A protein surface made largely of β-strands poses a two-part chemical problem. Its exposed backbone groups need hydrogen-bond partners to replace water, while the greasy side chains beside them need a close-fitting cover. Our target, the sporulation protein YqfC from an unclassified Lachnospiraceae bacterium, offers such a site, and the binder is a 94-residue helical miniprotein. All structures and binding changes here are computed, with nothing measured at the bench.

Target sequence: MRERITDQLQLPTDIMLGAAILTLSDNRILKVENVQGILGCDEKQIRIMTKHFRITIYGTALMVVSYSRDEVLIKGMIDELHYTSREDGA

Starting binder: SKRILDKKTFYNIVKINLEKMAKEGVDAEEGEKLGEEIMEKLNIEDPAERDKFLSELKEELLKKVEEEHGDKFADEIDSLFELAGNLYEAMKAN

Co-folded model of the target and the binder:
């Protein structure tokens, strides 16, 4: 039976402790795992909150198509992903 | 402090999804009204009553869309109501 490497090793970073995981397919589909919330949404901008960062998705025709188990799926024409600190002076 | 998912964001997500489904037949005002109606039904405490009224609202939307677009959007409407429910639960958790 294969043991998982992470079970045998001390986890080195915050990445393994709830860090956001983004999977981008071309510029059309973005899945974000470990999302803490959606701060705002319109067709040109979607802002999400994660453990370490606020992530702003810029584009056109943007749409949140699903949200389940702290995972959000976004479709549209994605131009930029912008990371800011959670405490960026709101 | 900022809320992680507020009502305005919920309404915009619902509106944008509805507009994409019927991009020639639904205006922004109807999208916002639908978001308000879904939120109202989701806020019903009794699960059986809540499920009944959500089903009635979904059927009303399906009938309207079928009159204008046929059966094209049935799956998308189901997905919209699932999305709205999941967003509402996230709002409650925060």
């Amino acid at each position: 039976m294969r043991e998982r490497i992470t079970d045998q090793l001390q986890l080195p970073t915050d990445i393994m402790l709830g860090a956001a995981i983004l999977t981008l397919s071309d510029n059309r589909i973005l899945k974000v795992e470990n999302v803490q919330g959606i701060l705002g949404c319109d067709e040109k901008q979607i802002r999400i909150m994660t453990k370490h960062f606020r992530i702003t998705i810029y584009g056109t025709a943007l749409m949140v198509v699903s949200y389940s188990r702290d995972e959000v799926l976004i479709k549209g024409m994605i131009d930029e992903l912008h990371y800011t600190s959670r405490e960026d002076g709101a | 402090s900022k809320r992680i998912l507020d009502k305005k964001t919920f309404y915009n997500i619902v509106k944008i999804n509805l507009e994409k489904m019927a991009k020639e037949g639904v205006d922004a005002e109807e999208g916002e009204k639908l978001g308000e109606e879904i939120m109202e039904k989701l806020n019903i405490e009794d699960p059986a009553e809540r499920d009944k009224f959500l089903s009635e609202l979904k059927e009303e939307l399906l009938k309207k869309v079928e009159e204008e677009h046929g059966d094209k959007f049935a799956d998308e409407i189901d997905s919209l109501f699932e999305l709205a429910g999941n967003l509402y639960e996230a709002m409650k958790a925060n």

The binder's N-terminal loop and helix 1 lie along the target's Q36–E43 stretch, with helix 1 also reaching target M63 and V64. Helix 4 covers target V64–Y67. Each mutant is built on the current lead, initially this starting design, and its mutations are kept only if it is predicted to bind better.

## Mutant 1

Is K2Q+E19D+L83F predicted to be a tighter or a looser binder than the starting design?

Prediction: Much looser.

Binder L83 lies across target V64, V65, S66 and Y67, while K2 only grazes target A90 and E19 sits near the like-charged target E43. The mutant has no reliable modelled placement. A rigid phenyl ring may fit poorly in leucine's space, though the other mutations could contribute.

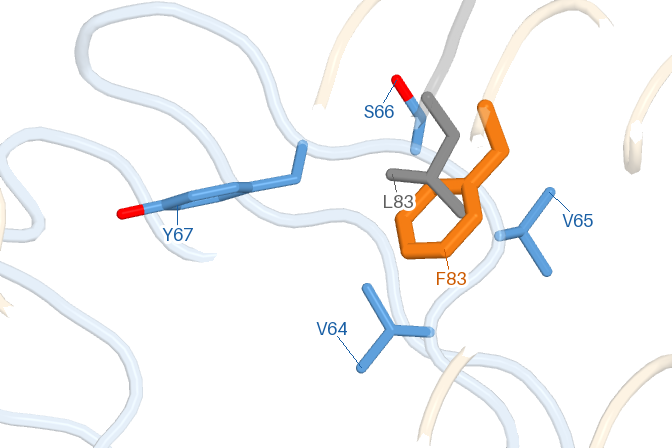
L83F beside target V64–Y67, with the old side chain gray, the new one orange and target residues blue. Only one of the repeated predictions is pictured each time, with dashes for its possible hydrogen bonds; some don't hold up in repeat predictions, and the text doesn't count them.

## Mutant 2

Do we expect the target to be bound less tightly after Y88L?

Prediction: No, more tightly.

Neither tyrosine nor leucine at this helix 4 position keeps in touch with the target, so contacts don't explain the gain. Leucine favors helices and might steady the neighboring binder residues N86 and L87. This mutant becomes the current lead.

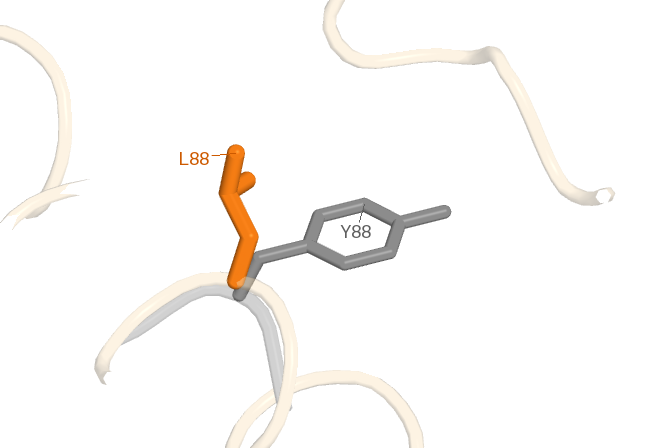
Y88L, with no target residue near enough to show.

## Mutant 3

What is the computed binding consequence of T9I+K20W+L87F?

Prediction: Decline, and a steep one.

In the current lead, T9 nestles against target I38 and G40 and hydrogen-bonds to the backbone of target L39. K20 rests on target M63, and L87 on target Y67. The mutant cannot be placed with any certainty. Isoleucine lacks threonine's hydroxyl and both aromatics add bulk, so there are several suspects.

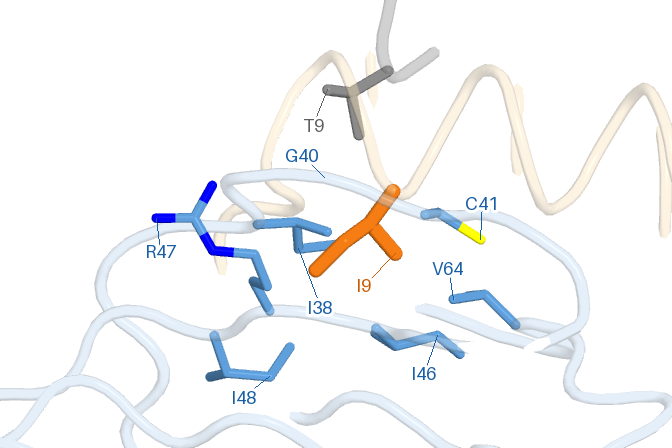
T9I laid onto the earlier design's pose, near target I38, G40, C41, I46–I48 and V64.

## Mutant 4

Does K41M retain less predicted affinity than the current lead?

Prediction: No, about the same.

Binder position 41, in helix 2, stays clear of the target as either lysine or methionine. Its charge appears dispensable, and the current lead stands.

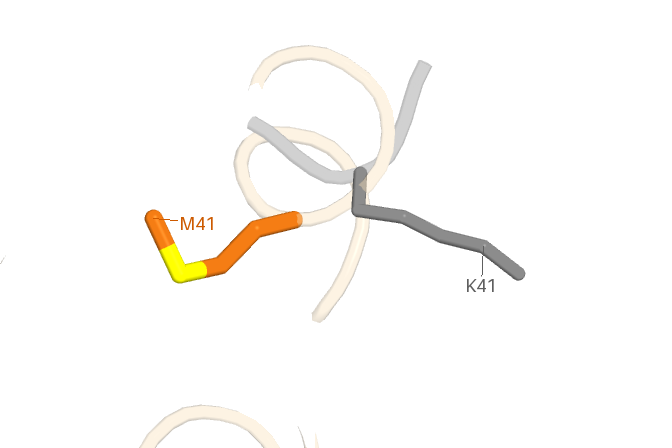
K41M, with no target residue in range.

## Mutant 5

Does N12H+K20R+K23V weaken modelled binding?

Prediction: Yes, it does.

Binder H12 preserves N12's hydrogen bond to the target C41 backbone. R20 still leans on target M63 and adds a bond to the target A61 backbone, while V23 gives up K23's faint contact with target E43. The extra bond is not enough, perhaps because valine suits helix 1 poorly or a positive charge near that glutamate is missed.

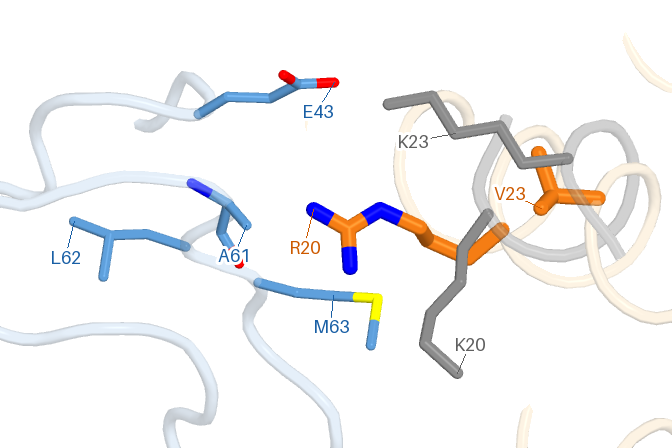
K20R and K23V beside target E43, A61, L62 and M63.

## Mutant 6

If R3Q+E36K+K41M were built, would we expect it to outbind the current lead?

Prediction: Most likely, yes.

Position 3 is in the binder's N-terminal loop and the others are in helix 2. None engages the target before or after, leaving the gain unexplained by contacts. K41M was neutral alone, which points to the other mutations or the combination. All three enter the current lead.

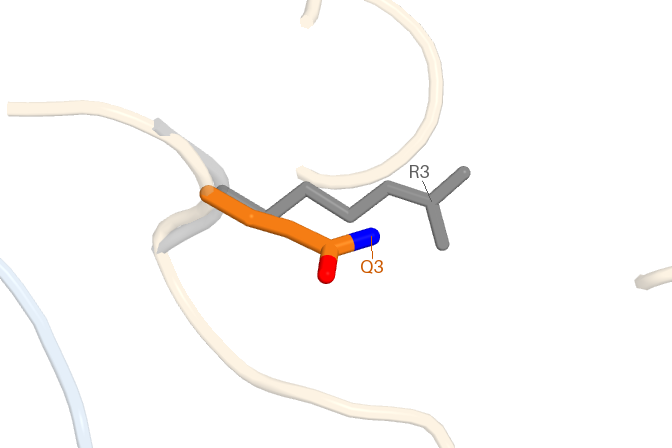
R3Q, with no target residue nearby.

## Mutant 7

Is E19K+L88Y+M91R modelled as tighter or looser than the current lead?

Prediction: Looser.

Binder K19 turns a like-charge encounter with target E43 into a salt bridge, while positions 88 and 91 remain off the interface. Elsewhere, the backbone bond to target I38 passes from binder I4 to L5, I4 trades target Y67 for M49, and binder I16 loses target C41. Undoing the helpful Y88L may outweigh the new charge pair, although M91R is also a candidate.

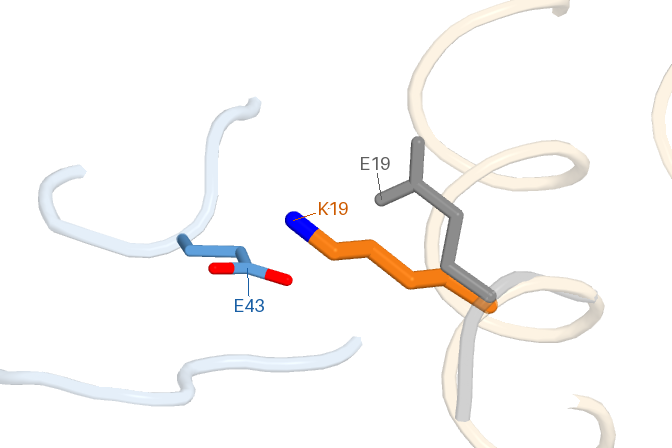
E19K beside target E43.

## Mutant 8

Should we expect the target to be held less tightly after T9V+I13Q+A90V?

Prediction: Yes, far less tightly.

Binder T9 covers target I38 and G40, I13 fits against target I38, C41 and V64, and A90 meets target Y67. No dependable complex emerges for the mutant. Putting a polar glutamine into I13's greasy seat is a plausible cause, though it is not tested alone.

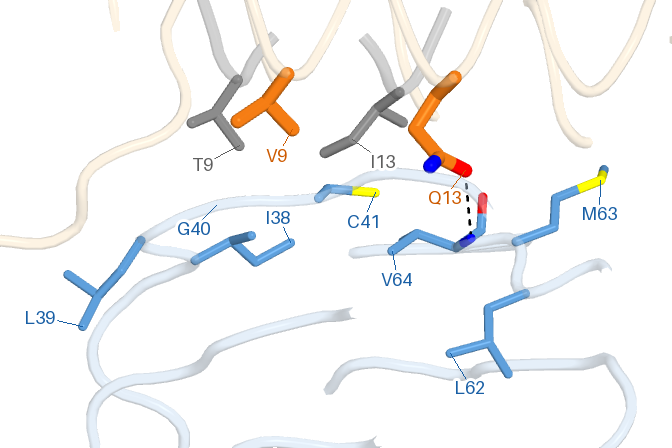
I13Q and T9V near target I38–C41 and L62–V64.

## Mutant 9

What verdict describes the expected effect of L5M+N17S+L83M on binding?

Prediction: Decline.

Binder M5 keeps leucine's contact with target I38. Serine seems too short to replace N17: it loses the hydrogen bond to the target V64 backbone and only brushes target M63 and V64. M83 holds target V64–S66 but lets go of Y67, and binder I16 slips off target C41. These losses may share the blame.

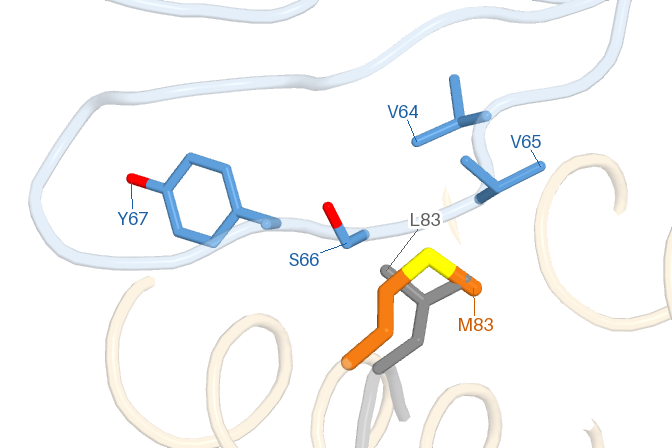
L83M against target V64–Y67.

## Mutant 10

Is K63G computed to keep less affinity than the current lead?

Prediction: No, roughly as much.

Neither residue at this helix 3 position has a lasting partner on the target. Glycine usually destabilizes helices, but no binding penalty shows here. The mutation is not kept.

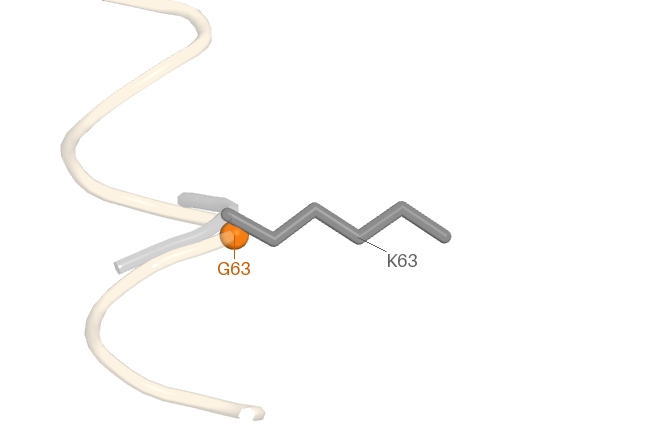
K63G, with no target residue close enough to draw.

## Mutant 11

Is E67A expected to weaken binding?

Prediction: No, binding looks unaffected.

Binder position 67, a turn further along helix 3, is also out of contact before and after. Trimming its glutamate apparently costs the interface nothing, and the current lead stays.

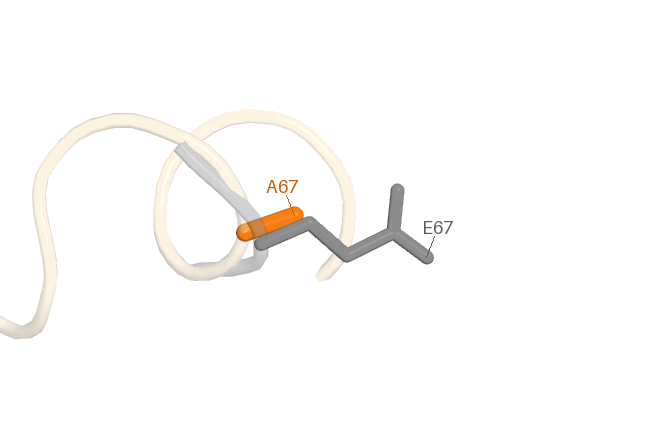
E67A, with no target residue in view.

## Mutant 12

Would L5Y+N12W+N17F, once built, be expected to beat the current lead?

Prediction: Probably not; it would fall far short.

Binder L5 touches target I38, while N12 and N17 hydrogen-bond to the backbone at target C41 and V64. With aromatics at all three positions, the binder finds no convincing placement. Rings probably crowd the site, and phenylalanine has no side-chain group to replace asparagine's bond.

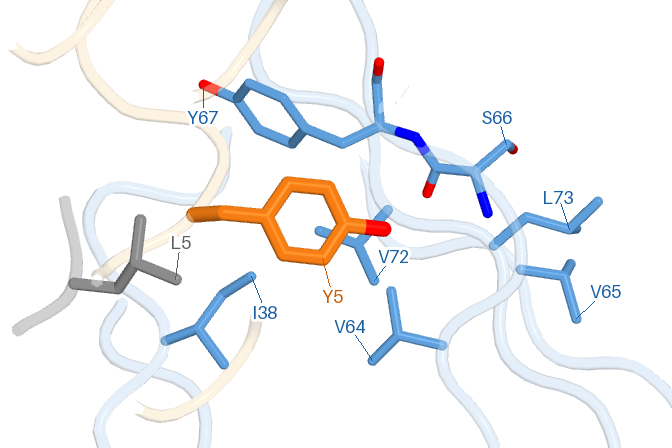
L5Y laid onto the earlier design's pose, near target I38, V64–Y67, V72 and L73.

## Mutant 13

Next to the current lead, is I13L a tighter or a looser binder in the model?

Prediction: Much looser.

Leucine touches the same target residues as isoleucine: I38, C41 and V64. Yet binder L5 loses target I38 and binder L83 loses target V65, even as binder K23 gains a salt bridge to target E43. The two side chains differ only in where they branch, so exact shape at position 13 seems to set how the surrounding interface seats.

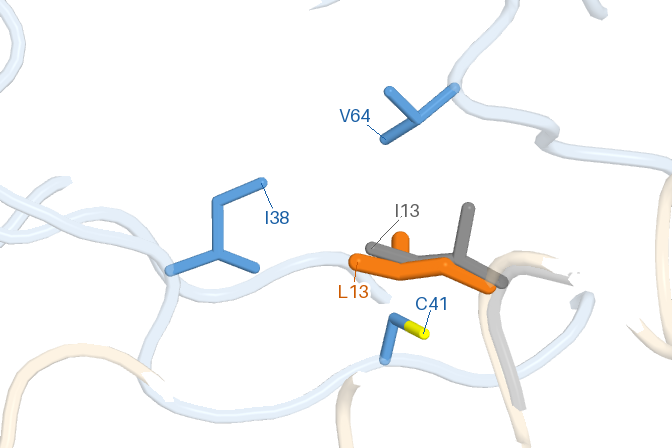
I13L among target I38, C41 and V64.

## Mutant 14

Will the modelled grip on the target loosen after I4M+N86W+L87V?

Prediction: Yes, greatly.

Binder I4 pairs backbone to backbone with target I38 and touches target G37 and Y67. N86 and L87 also flank that tyrosine, with N86 bonding to its backbone. The mutant's position is too uncertain to read contacts from. Remodelling so much of the cradle around target Y67 may be the problem.

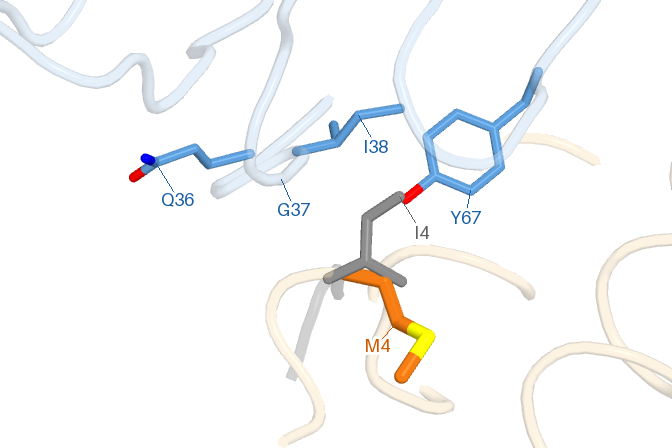
I4M near target Q36, G37, I38 and Y67.

## Mutant 15

How is binding predicted to respond to N43G+S55N+A90V?

Prediction: Decline.

Binder positions 43 and 55, in helices 2 and 3, stay away from the target. V90 meets target Y67 as alanine did, but binder I4 loses its contact with that ring. The larger valine may disturb the fit, though an indirect effect of the other mutations is possible.

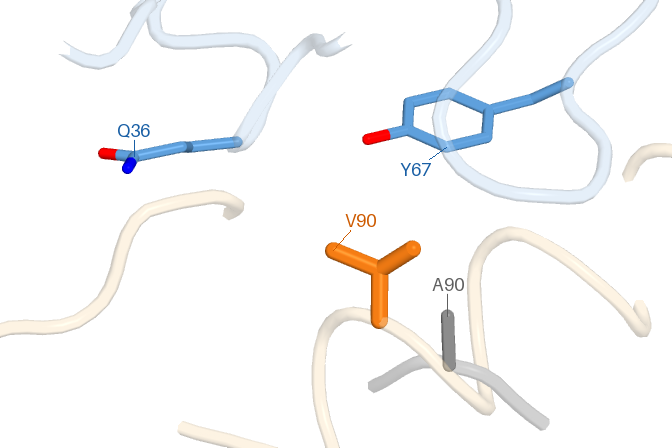
A90V beside target Q36 and Y67.

## Mutant 16

Does L5F hold less computed affinity than the current lead?

Prediction: Yes, it holds less.

Binder F5 keeps leucine's contact with target I38 and also reaches target Y67, while binder I4 loses that tyrosine. The new ring seems to compete with its neighbor, so a fresh contact need not be a net gain.

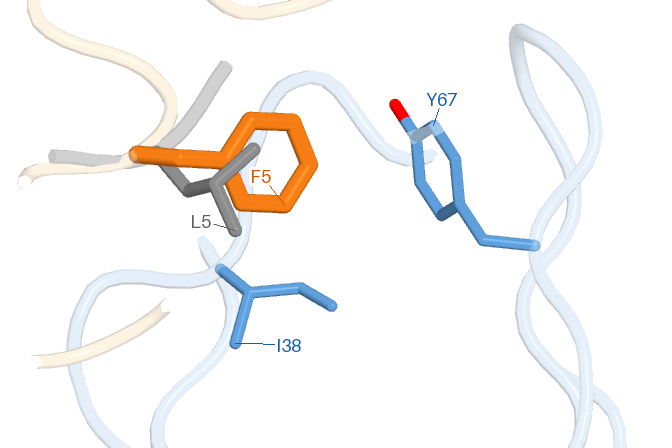
L5F near target I38 and Y67.

## Mutant 17

Is I13P+K20R+N86Q predicted to weaken binding?

Prediction: Yes, severely.

No trustworthy arrangement replaces the current lead's contacts: I13 with target I38, C41 and V64, K20 with target M63, and N86 with target Y67. Proline lacks the backbone NH that helix 1 needs and replaces a shape-sensitive residue, making it the chief suspect. The longer Q86 might also miss asparagine's hydrogen bond.

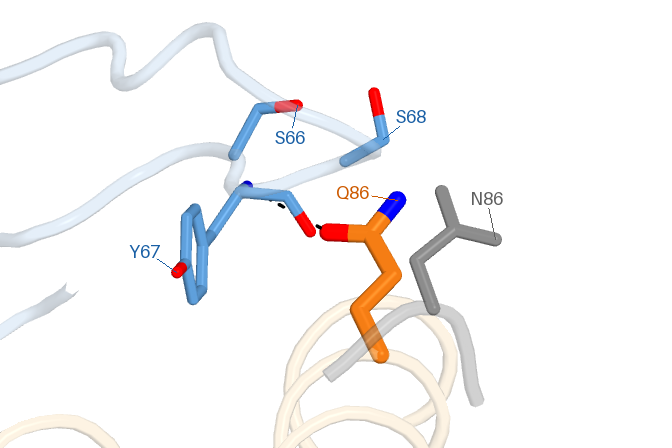
N86Q beside target S66, Y67 and S68.

## Mutant 18

Supposing E19K+L61F+E76Q were made, should we expect it to bind better than the current lead?

Prediction: Most likely, yes.

Binder K19 again replaces repulsion from target E43 with a salt bridge, this time with L88 retained. Positions 61 and 76, in helices 3 and 4, have no direct role at the interface before or after. The charge pair is an attractive explanation, but E19K is never tested alone and also appears in the weaker mutant 7. All three mutations are kept.

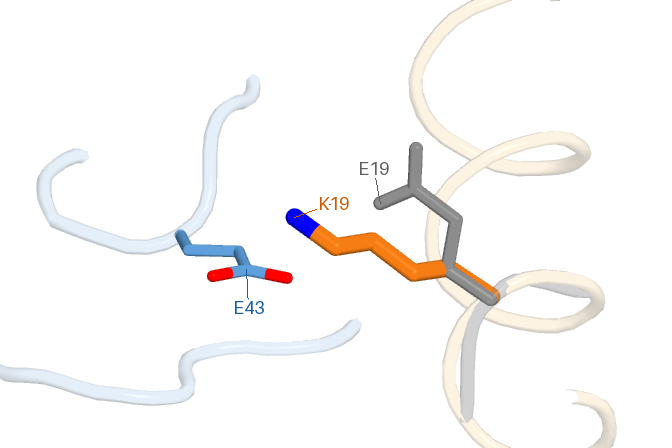
E19K next to target E43.

## What the target asks of a binder

The best design overall is mutant 18, which carries R3Q+E19K+E36K+K41M+L61F+E76Q+Y88L. Its interface is modelled with confidence, and it is predicted to bind far better than the starting design.

Final binder: SKQILDKKTFYNIVKINLKKMAKEGVDAEEGEKLGKEIMEMLNIEDPAERDKFLSELKEEFLKKVEEEHGDKFADQIDSLFELAGNLLEAMKAN

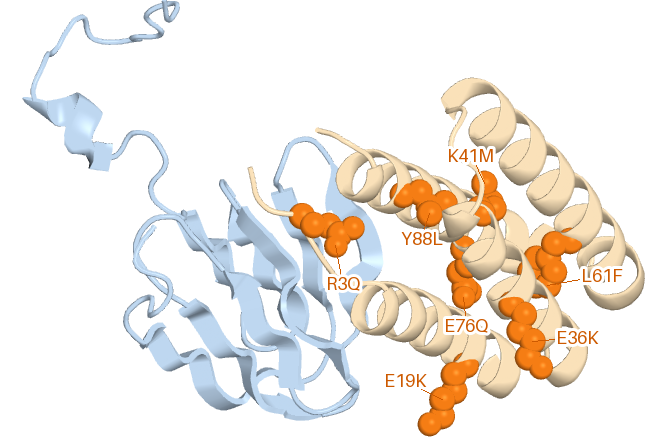
The final complex, with the target pale blue, the binder pale orange and side chains that differ from the start as orange spheres.

The predictions favor a close aliphatic fit over the target's strands. Binder I13 belongs against target I38, C41 and V64, where even leucine is a poor substitute, and L5 suits its place beside target I38 better than phenylalanine. Evidence elsewhere comes from combined mutations or retained contacts. It supports keeping compact T9 by target G40, the nonpolar I16 and the long K20 on target M63, L83 across target V64–Y67, and I4, L87 and small A90 around target Y67.

For polar contacts, the models favor keeping binder asparagines 12, 17 and 86 bonded to the backbone of target C41, V64 and Y67, along with the backbone pairing of binder I4 and target I38. Lysine at binder position 19 complements target E43, although its own contribution is uncertain.

They argue against new aromatic bulk at the interface, a polar residue or proline at position 13, and shortening N17. Only one of the retained mutations touches the target, so once the central fit is in place, the rest of the binder is worth exploring, as Y88L shows.